Heme-degrading monooxygenase HmoA, from Actinomycetes, is the target of this minibinder.

Target sequence: MPSALFPDLAAPGTWVIGTRYADSPDRQQALVNDELALLEPQPVGLAAVSWFLSTDGETVLTLARWDDDAEVPSAGPPRYRLYRSLAEERETRVPGCLITAAFDVDGPERQRSFTDAVIAAQPREGGHPGAISAHFLHSVDGSRVLLYTEWTSAEAHQEAAEAGDHDQGHELFSGTPGVRLTHGGRFRLYRTLR

Starting design: SREELEELEREARRILRQMYDAEGDDERFDRLLDRFERVVRRMPNSDRLLRFLDRYKDDREGRAALLAFLFFYFDFFFFPA

A model of the two together, with the target as the first chain:
């Protein structure tokens, strides 16, 4: 069951997901507060919005769920659909941080093959105890993959990254043409609109 | 402290972005990689990453894969459970 504060990526609809640059923590908050004000009253068909501030103070990540593709504004961030989720069925912990990684890919077949390769590279004996969930989203236009992971803490994530098989991780990218990492971040939830 | 760790993480990610933009400028990339390593050395629990860097930092043919993995290290995972 997802946290009451964090988005439910399994919910039906279309996800519009984007990042915006801010040059300071005050600017991160101002961007979110301005967007929130423009969305009241809430547009028809917009089911939920979550705003995350990167812990480095430089970006705002926005996840917006729309009931129907036809209602999504024609201009804006890319549209995504959930491809795969990894979480224990009875997971109930509230995430302490969100970690994302974004990739450009050269088409829908690459979206699937890259995501499947990342999943296949995971430990068979289970992950770090602070790992809550991973969600893999594919942009509708076939050009992007977004990894969205929830952790009990940033420290748990750092422990997992340090303990991992770095040579295997490096080999994953050495053998995967048509994939380019673009960016990612460590985030904290700031605001929601339901 | 928590503030000090967050600042080290911010600096490391900033350097990675600059390394990403240093395509075609090997000298600049090498200087940025040295700076990145120095920042990582100040972070707690980083010995295995530092040993990984020692193995791959001079492999110029593998530069793109190295950089992709370094982003992956900071932005990733060992799931499921």

Every structure and every binding effect described here was computed, and none was measured.

## Arg48Leu

Arg48 sat near the start of the binder's helix 3. Its side chain hydrogen-bonded to the target's backbone at Glu162, Ala163 and Gly164 and packed against the first two, while its own backbone also bonded to Glu162.

Put simply, Arg48Leu was predicted to make this binder stick to the target far less tightly, so the starting design remained the parent. The model found no reliable placement for the variant, so its new contacts can't be read. A likely reason is that leucine is nonpolar and cannot replace the arginine side chain's hydrogen bonds.

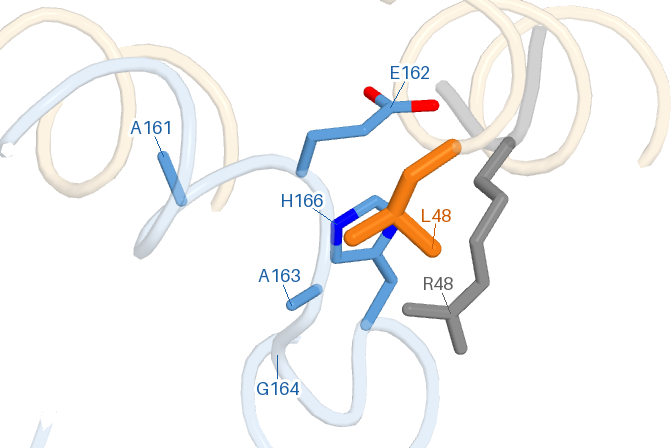
Arg48Leu laid onto the parent's pose, with the old side chain in gray, the new one in orange and target residues Ala161, Glu162, Ala163, Gly164 and His166 in blue. Each close-up shows one of several predicted models, with close polar atoms joined by dashes; the text counts only contacts that most of the models share.

## Phe52Tyr

Phe52, also in helix 3, packed against the target's His166 and His170.

The Phe52Tyr variant was predicted to be a tighter binder than the parent, and it became the new parent. Tyr52 kept both histidine contacts and added a hydrogen bond to His170. The probable benefit is that tyrosine keeps the aromatic ring and adds a polar group beside a polar partner. Some contacts elsewhere also shifted: Tyr56 now packed on Asp167, while Glu9 and Arg13 lost packing on Arg186 and Gly185.

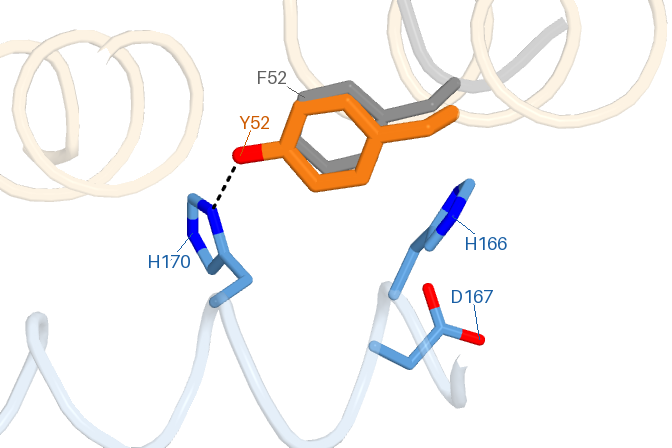
Phe52Tyr beside target residues His166, Asp167 and His170.

## Ser46Gly/Tyr52Arg/Phe79Tyr

Ser46, at the start of helix 3, only grazed the target's Glu162. Tyr52 held the two histidines as described above, and Phe79, in the C-terminal tail, packed on Gln122.

Under Ser46Gly/Tyr52Arg/Phe79Tyr, the interface with the target was predicted to become much weaker, and the parent stayed. No dependable pose emerged, so there are no new contacts to compare. Replacing Tyr52 with arginine removes an aromatic ring from the histidine pair, which may have contributed, but the three mutations can't be separated.

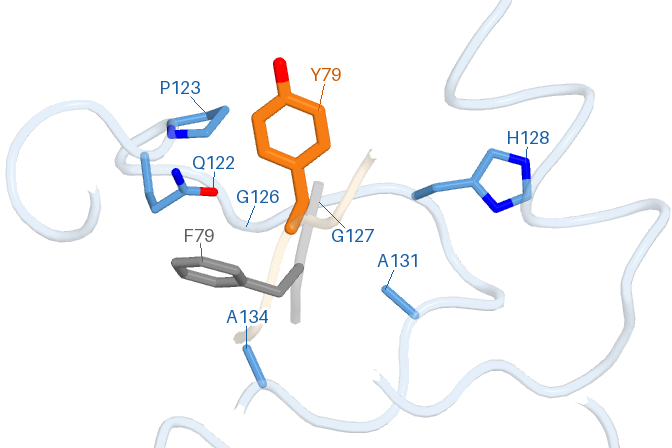
The Phe79Tyr site, with target residues Gln122, Pro123, Gly126, Gly127, His128, Ala131 and Ala134.

## Arg55Asn/Phe79Met/Pro80Ser

Arg55, in helix 3, formed a salt bridge with the target's Asp167. Phe79 packed on Gln122, and the terminal Pro80 lay loosely near Leu86, Gly127, Ala131 and Ser133.

Modelled with the target, the Arg55Asn/Phe79Met/Pro80Ser variant was seemingly a much weaker binder, and the parent was kept. Again the model gave no trustworthy pose. Asparagine is uncharged and so cannot form the salt bridge to Asp167, a plausible part of the loss, though the two tail mutations may share in it.

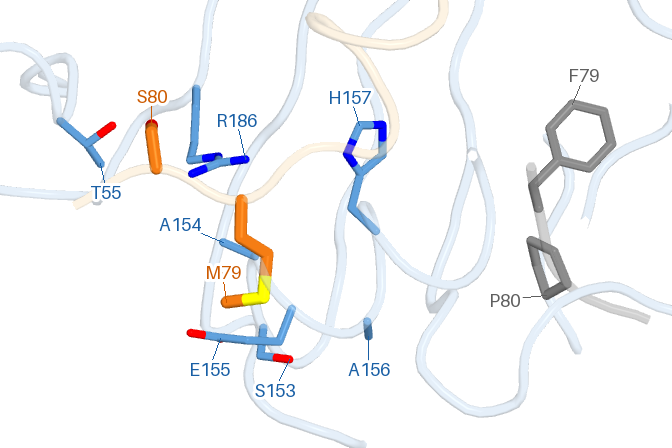
Phe79Met and Pro80Ser laid onto the parent's pose, with target residues Thr55, Ser153, Ala154, Glu155, Ala156, His157 and Arg186.

## Tyr20Trp/Ala68Asn/Pro80Gly

Tyr20, in helix 1, lightly touched the target's Arg180, Leu181 and Thr182. Ala68, in helix 4, packed on Phe173, and Pro80 had the same loose contacts as before.

Against the parent, Tyr20Trp/Ala68Asn/Pro80Gly was predicted to be better, and it became the new parent. Trp20 packed firmly on Arg180. Asn68 still packed on Phe173, and its side chain now hydrogen-bonded to the backbone of Val179 and Leu181. Gly80 made only slight contacts, with Pro123, Gly127 and His128. The larger aromatic surface and the added polar group both offer likely reasons, but the gain belongs to the set and cannot be divided among its members.

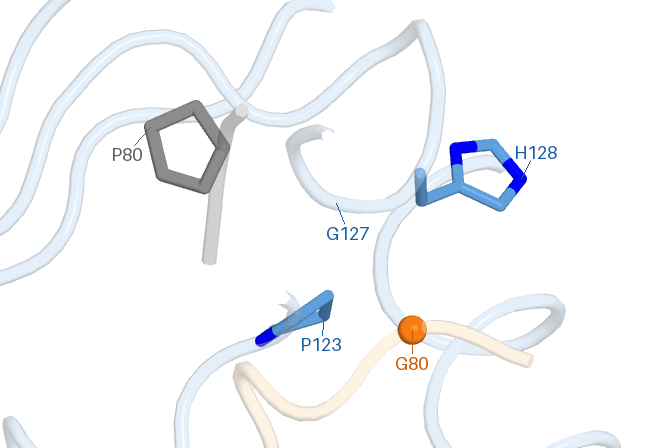
Pro80Gly, with the old binder laid onto the new pose, near target residues Pro123, Gly127 and His128.

## Glu6Lys

Glu6, in helix 1, packed on the target's Thr55.

Put simply, Glu6Lys was predicted to make this binder stick to the target less tightly, and the parent was unchanged. Lys6 found no lasting contact, and Asn45 lost its packing on Glu162. The mutation also reverses the charge in a region where the target presents Arg186 and Arg188, so repulsion is a reasonable suspect.

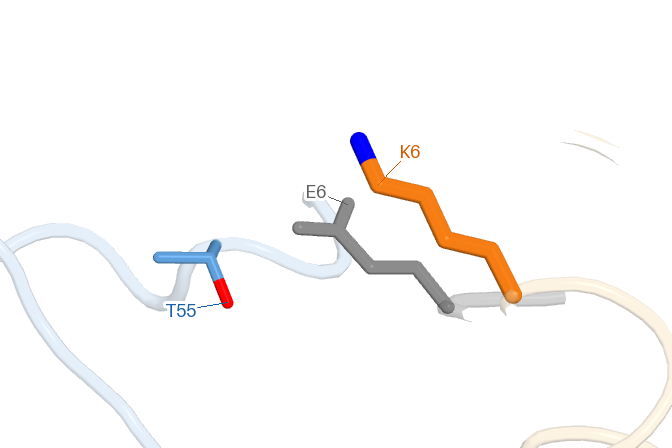
Glu6Lys beside the target's Thr55.

## Phe69Leu

Phe69, in helix 4, packed on the target's His166, Gly169 and Phe173.

The Phe69Leu variant was predicted to be a far looser binder than the parent, which stayed in place. The model could not place it with confidence. Leucine is greasy too, but it is smaller and has no aromatic ring, so it probably fills this site less well.

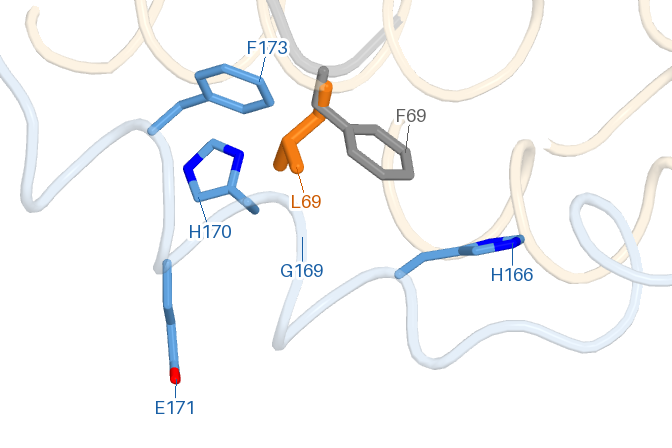
Phe69Leu laid onto the parent's pose, with target residues His166, Gly169, His170, Glu171 and Phe173.

## Trp20Glu/Asn45Lys/Tyr56Arg

Trp20 packed on the target's Arg180, and Asn45, in the loop before helix 3, on Glu162. Tyr56, in helix 3, hydrogen-bonded to Asp167 and packed on Asp167 and His170.

Under Trp20Glu/Asn45Lys/Tyr56Arg, the interface with the target was predicted to become much weaker, so the parent was retained. Yet each new residue had a polar partner: Glu20 bonded to His183, Lys45 paired with Glu159, and Arg56 paired with Asp167 while also bonding to His170. Those contacts don't explain so large a drop. Arg2's salt bridge to Glu155 and Ala65's packing on Phe173 were also lost.

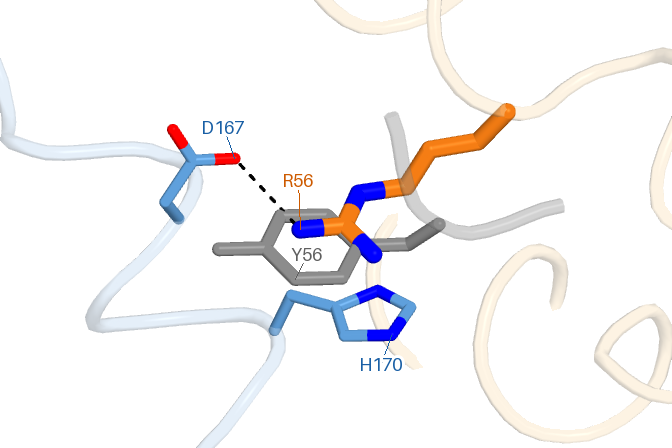
The Tyr56Arg site, with target residues Asp167 and His170.

## Arg2Pro

Arg2, near the start of helix 1, formed a salt bridge with the target's Glu155.

Modelled with the target, the Arg2Pro variant was seemingly no different as a binder, and the parent was kept. Pro2 had no steady contact, but Asp47 and Arg48 gained backbone hydrogen bonds to Glu162. The lost charge pair may have mattered little, or those gains may have offset it.

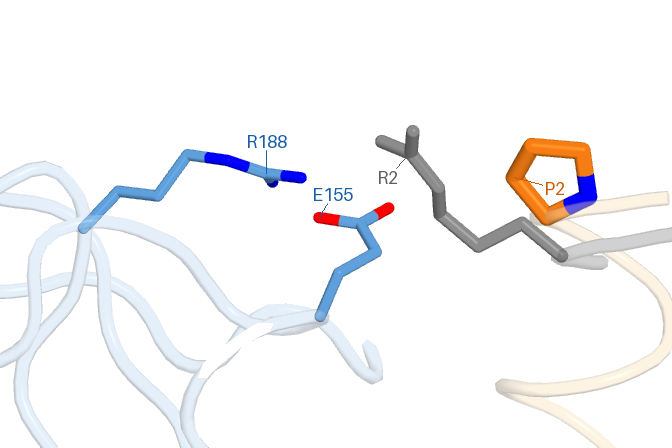
Arg2Pro near target residues Glu155 and Arg188.

## Trp20Glu

This mutation, seen earlier in a triple, was now made alone. Trp20 packed on the target's Arg180.

Against the parent, Trp20Glu was predicted to be worse, and it was not carried forward. Glu20 hydrogen-bonded to His183, but the packing on Arg180 was gone, as was one of Asn68's bonds, to the backbone of Val179. The loss of a broad aromatic surface likely outweighed the new polar contact. The earlier triple fell further, which suggests that its other two mutations added to the harm.

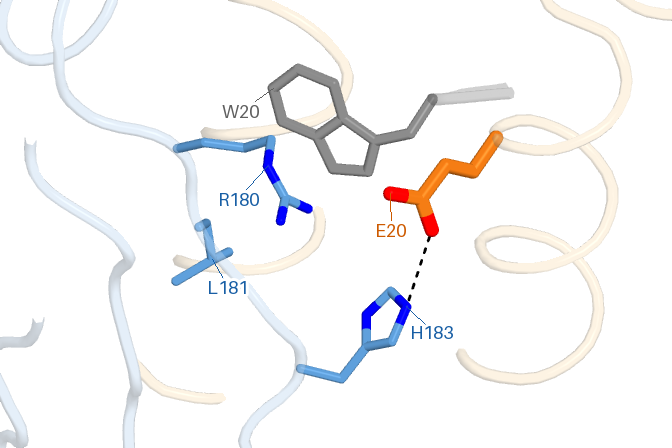
Trp20Glu beside target residues Arg180, Leu181 and His183.

## Ala65Met

Ala65, in helix 4, packed on the target's Phe173 and Ser174.

Put simply, Ala65Met was predicted to make this binder stick to the target far less tightly, and the parent stood. No reliable pose was found. Methionine is much bulkier than alanine, so crowding is the likeliest cause.

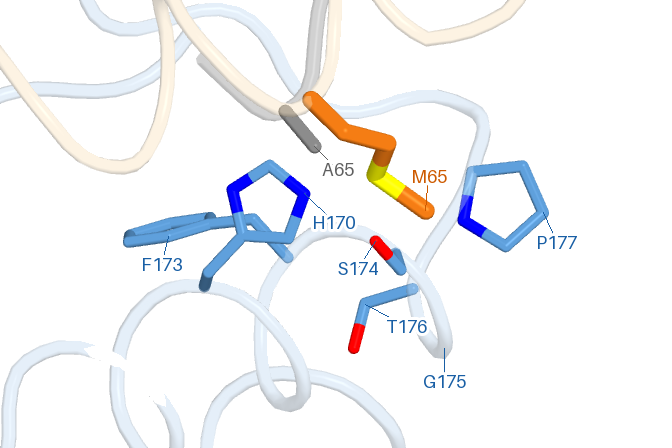
Ala65Met laid onto the parent's pose, with target residues His170, Phe173, Ser174, Gly175, Thr176 and Pro177.

## Glu9Tyr/Tyr56Lys/Asp75Tyr

Glu9, in helix 1, formed a salt bridge with the target's Arg186. Tyr56 bonded to Asp167 and packed on it and His170, and Asp75, at the end of helix 4, packed on Gly184.

The Glu9Tyr/Tyr56Lys/Asp75Tyr variant was predicted to be a far looser binder than the parent, which remained. Tyr9 bonded to Gln158 and Arg186, Lys56 paired with Asp167, and Tyr75 packed on Gly184 and Gly185. Lys56 no longer packed on His170, perhaps because it lacks an aromatic ring, but no single mutation can be blamed.

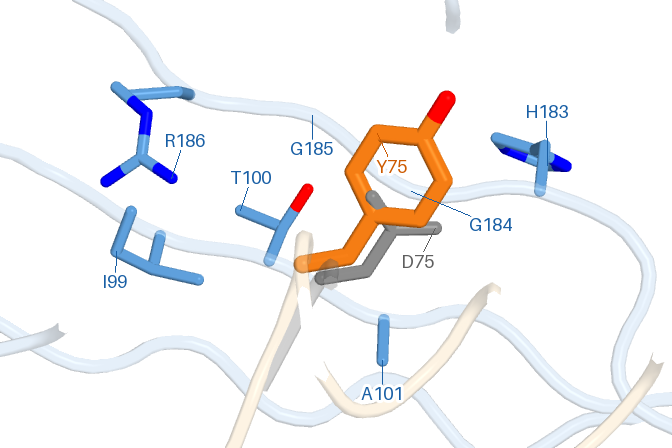
The Asp75Tyr site, with target residues Ile99, Thr100, Ala101, His183, Gly184, Gly185 and Arg186.

## Phe77Tyr

Phe77, in the C-terminal tail, packed on the target's Ala160, Ala161, Gly164 and His166.

Under Phe77Tyr, the interface with the target was predicted to become weaker, and the parent was unchanged. Tyr77 kept all four packing contacts and even added a side-chain hydrogen bond to the backbone of Asp165. The contacts therefore don't account for the result.

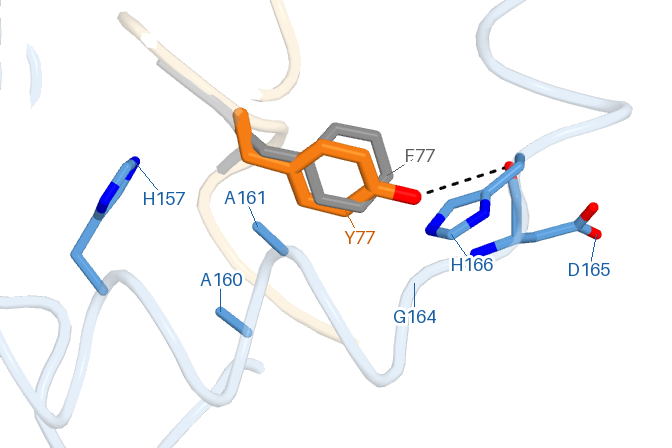
Phe77Tyr among target residues His157, Ala160, Ala161, Gly164, Asp165 and His166.

## Ala65Lys

Ala65 still packed on the target's Phe173 and Ser174.

Modelled with the target, the Ala65Lys variant was seemingly a much weaker binder, and the parent was kept. Lys65 touched His170 and Ser174 but no longer packed on Phe173. As with methionine here, the extra bulk probably fits poorly.

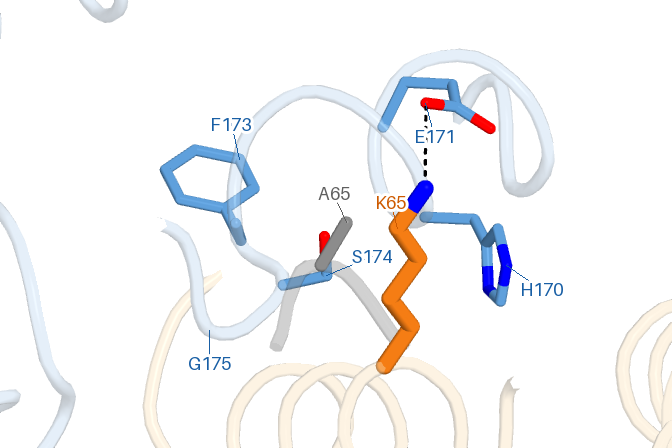
Ala65Lys near target residues His170, Glu171, Phe173, Ser174 and Gly175.

## Leu5Arg

Leu5, in helix 1, had no steady contact with the target.

Against the parent, Leu5Arg was predicted to be better, and it became the new parent. Arg5 only brushed Glu155 and Gln158. Its positive charge near Glu155 may help, though such slight contacts leave the reason uncertain.

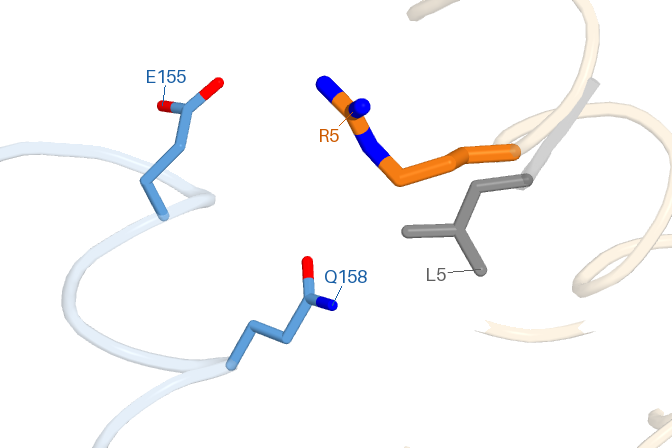
Leu5Arg beside target residues Glu155 and Gln158.

## Glu9Gln/Arg10Gly/Tyr52Asn

Glu9 paired with the target's Arg186. Arg10, also in helix 1, packed on Asp56 and Glu58, and its side chain bonded to Asp56's backbone. Tyr52 packed on His166 and His170 and bonded to the latter.

Put simply, Glu9Gln/Arg10Gly/Tyr52Asn was predicted to make this binder stick to the target far less tightly, and the parent stayed. The model offered no dependable pose. The set removes two charges and an aromatic ring, any of which could have contributed.

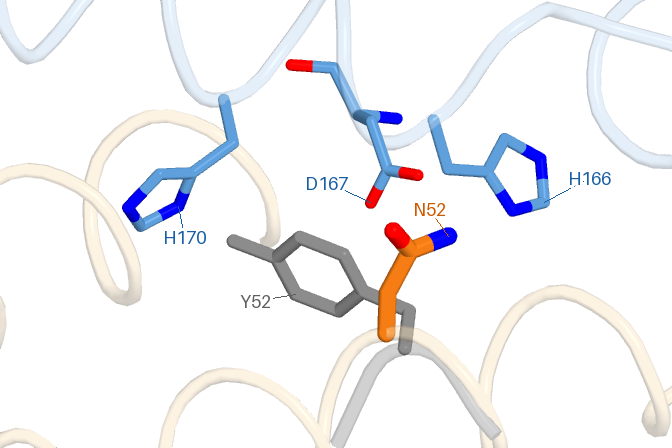
Tyr52Asn laid onto the parent's pose, with target residues His166, Asp167 and His170.

## Phe71Leu

Phe71, in helix 4, packed on the target's Leu181.

The Phe71Leu variant was predicted to bind about as well as the parent, which was retained. Leu71 still packed on Leu181, so a nonpolar side chain without a ring seems to be enough here.

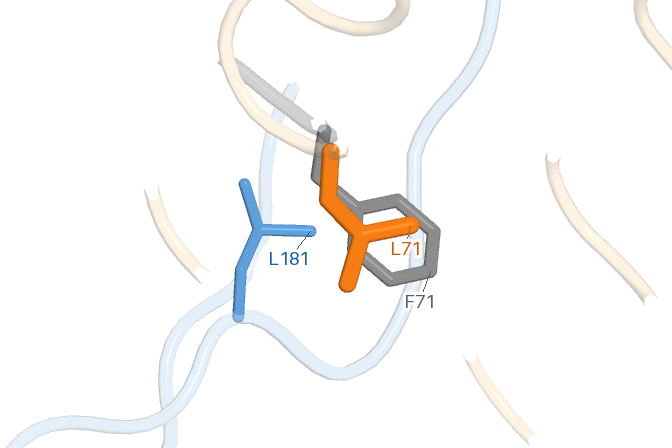
Phe71Leu beside the target's Leu181.

## Tyr73Leu

Tyr73, in helix 4, packed on the target's Ala161 and His166.

Under Tyr73Leu, the interface with the target was predicted to become much weaker, and the parent was not replaced. Leu73 kept His166 but lost Ala161, and Glu6 lost its contacts with Thr55 and Arg186. Leucine's smaller, ringless side chain probably covers this site less well.

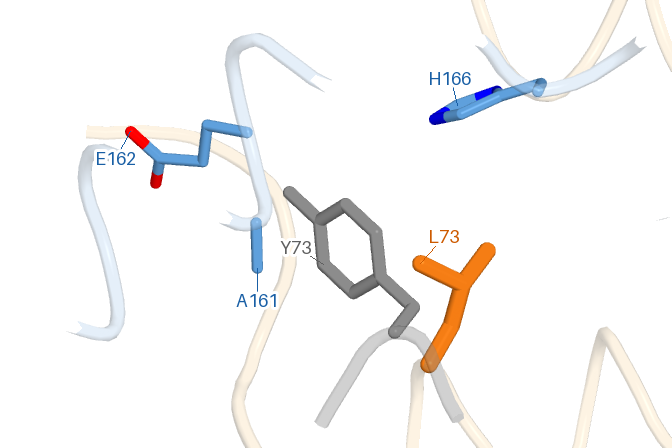
Tyr73Leu near target residues Ala161, Glu162 and His166.

## Final design

The Leu5Arg variant was the overall best, and was predicted to bind far better than the starting design. It carries Leu5Arg, Tyr20Trp, Phe52Tyr, Ala68Asn and Pro80Gly.

Final sequence: SREEREELEREARRILRQMWDAEGDDERFDRLLDRFERVVRRMPNSDRLLRYLDRYKDDREGRAALLNFLFFYFDFFFFGA

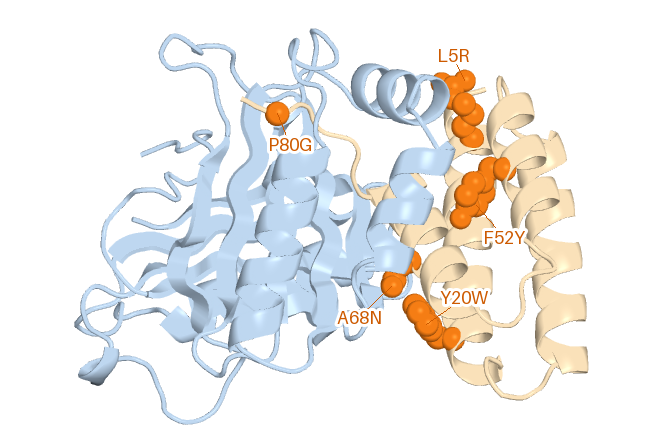
The whole final complex, with the target in pale blue, the binder in pale orange and the side chains that differ from the starting design as orange spheres.

## What this target wants from a binder

The predictions favor an aromatic face on helices 3 and 4, set against the target's His166, His170 and Phe173. Position 52 did best with tyrosine, which combines a ring with a hydrogen bond. Phe69 and Tyr73 should stay aromatic, since leucine was costly at both, whereas position 71 accepted leucine. Position 65 should stay small: both larger residues tried there did badly.

Around this face, polar groups need matching partners. Arg48 should be kept for its bonds to the target's backbone at Glu162, Ala163 and Gly164. Glu6 suits a region rich in arginine, and lysine there was unfavorable. Arginine at position 5 helped, while Arg2 appeared dispensable. Position 20 favors tryptophan over glutamate, and Phe77 is better left without a hydroxyl.

Other lessons are less certain. Asn68 and Gly80 arrived together with Trp20, so their separate value is unknown. Glu9, Arg10, Arg55 and Tyr56 make sensible contacts, but were changed only in combinations that failed, so keeping them is the cautious choice. Above all, a new hydrogen bond or salt bridge should not be bought by giving up well-packed aromatic surface.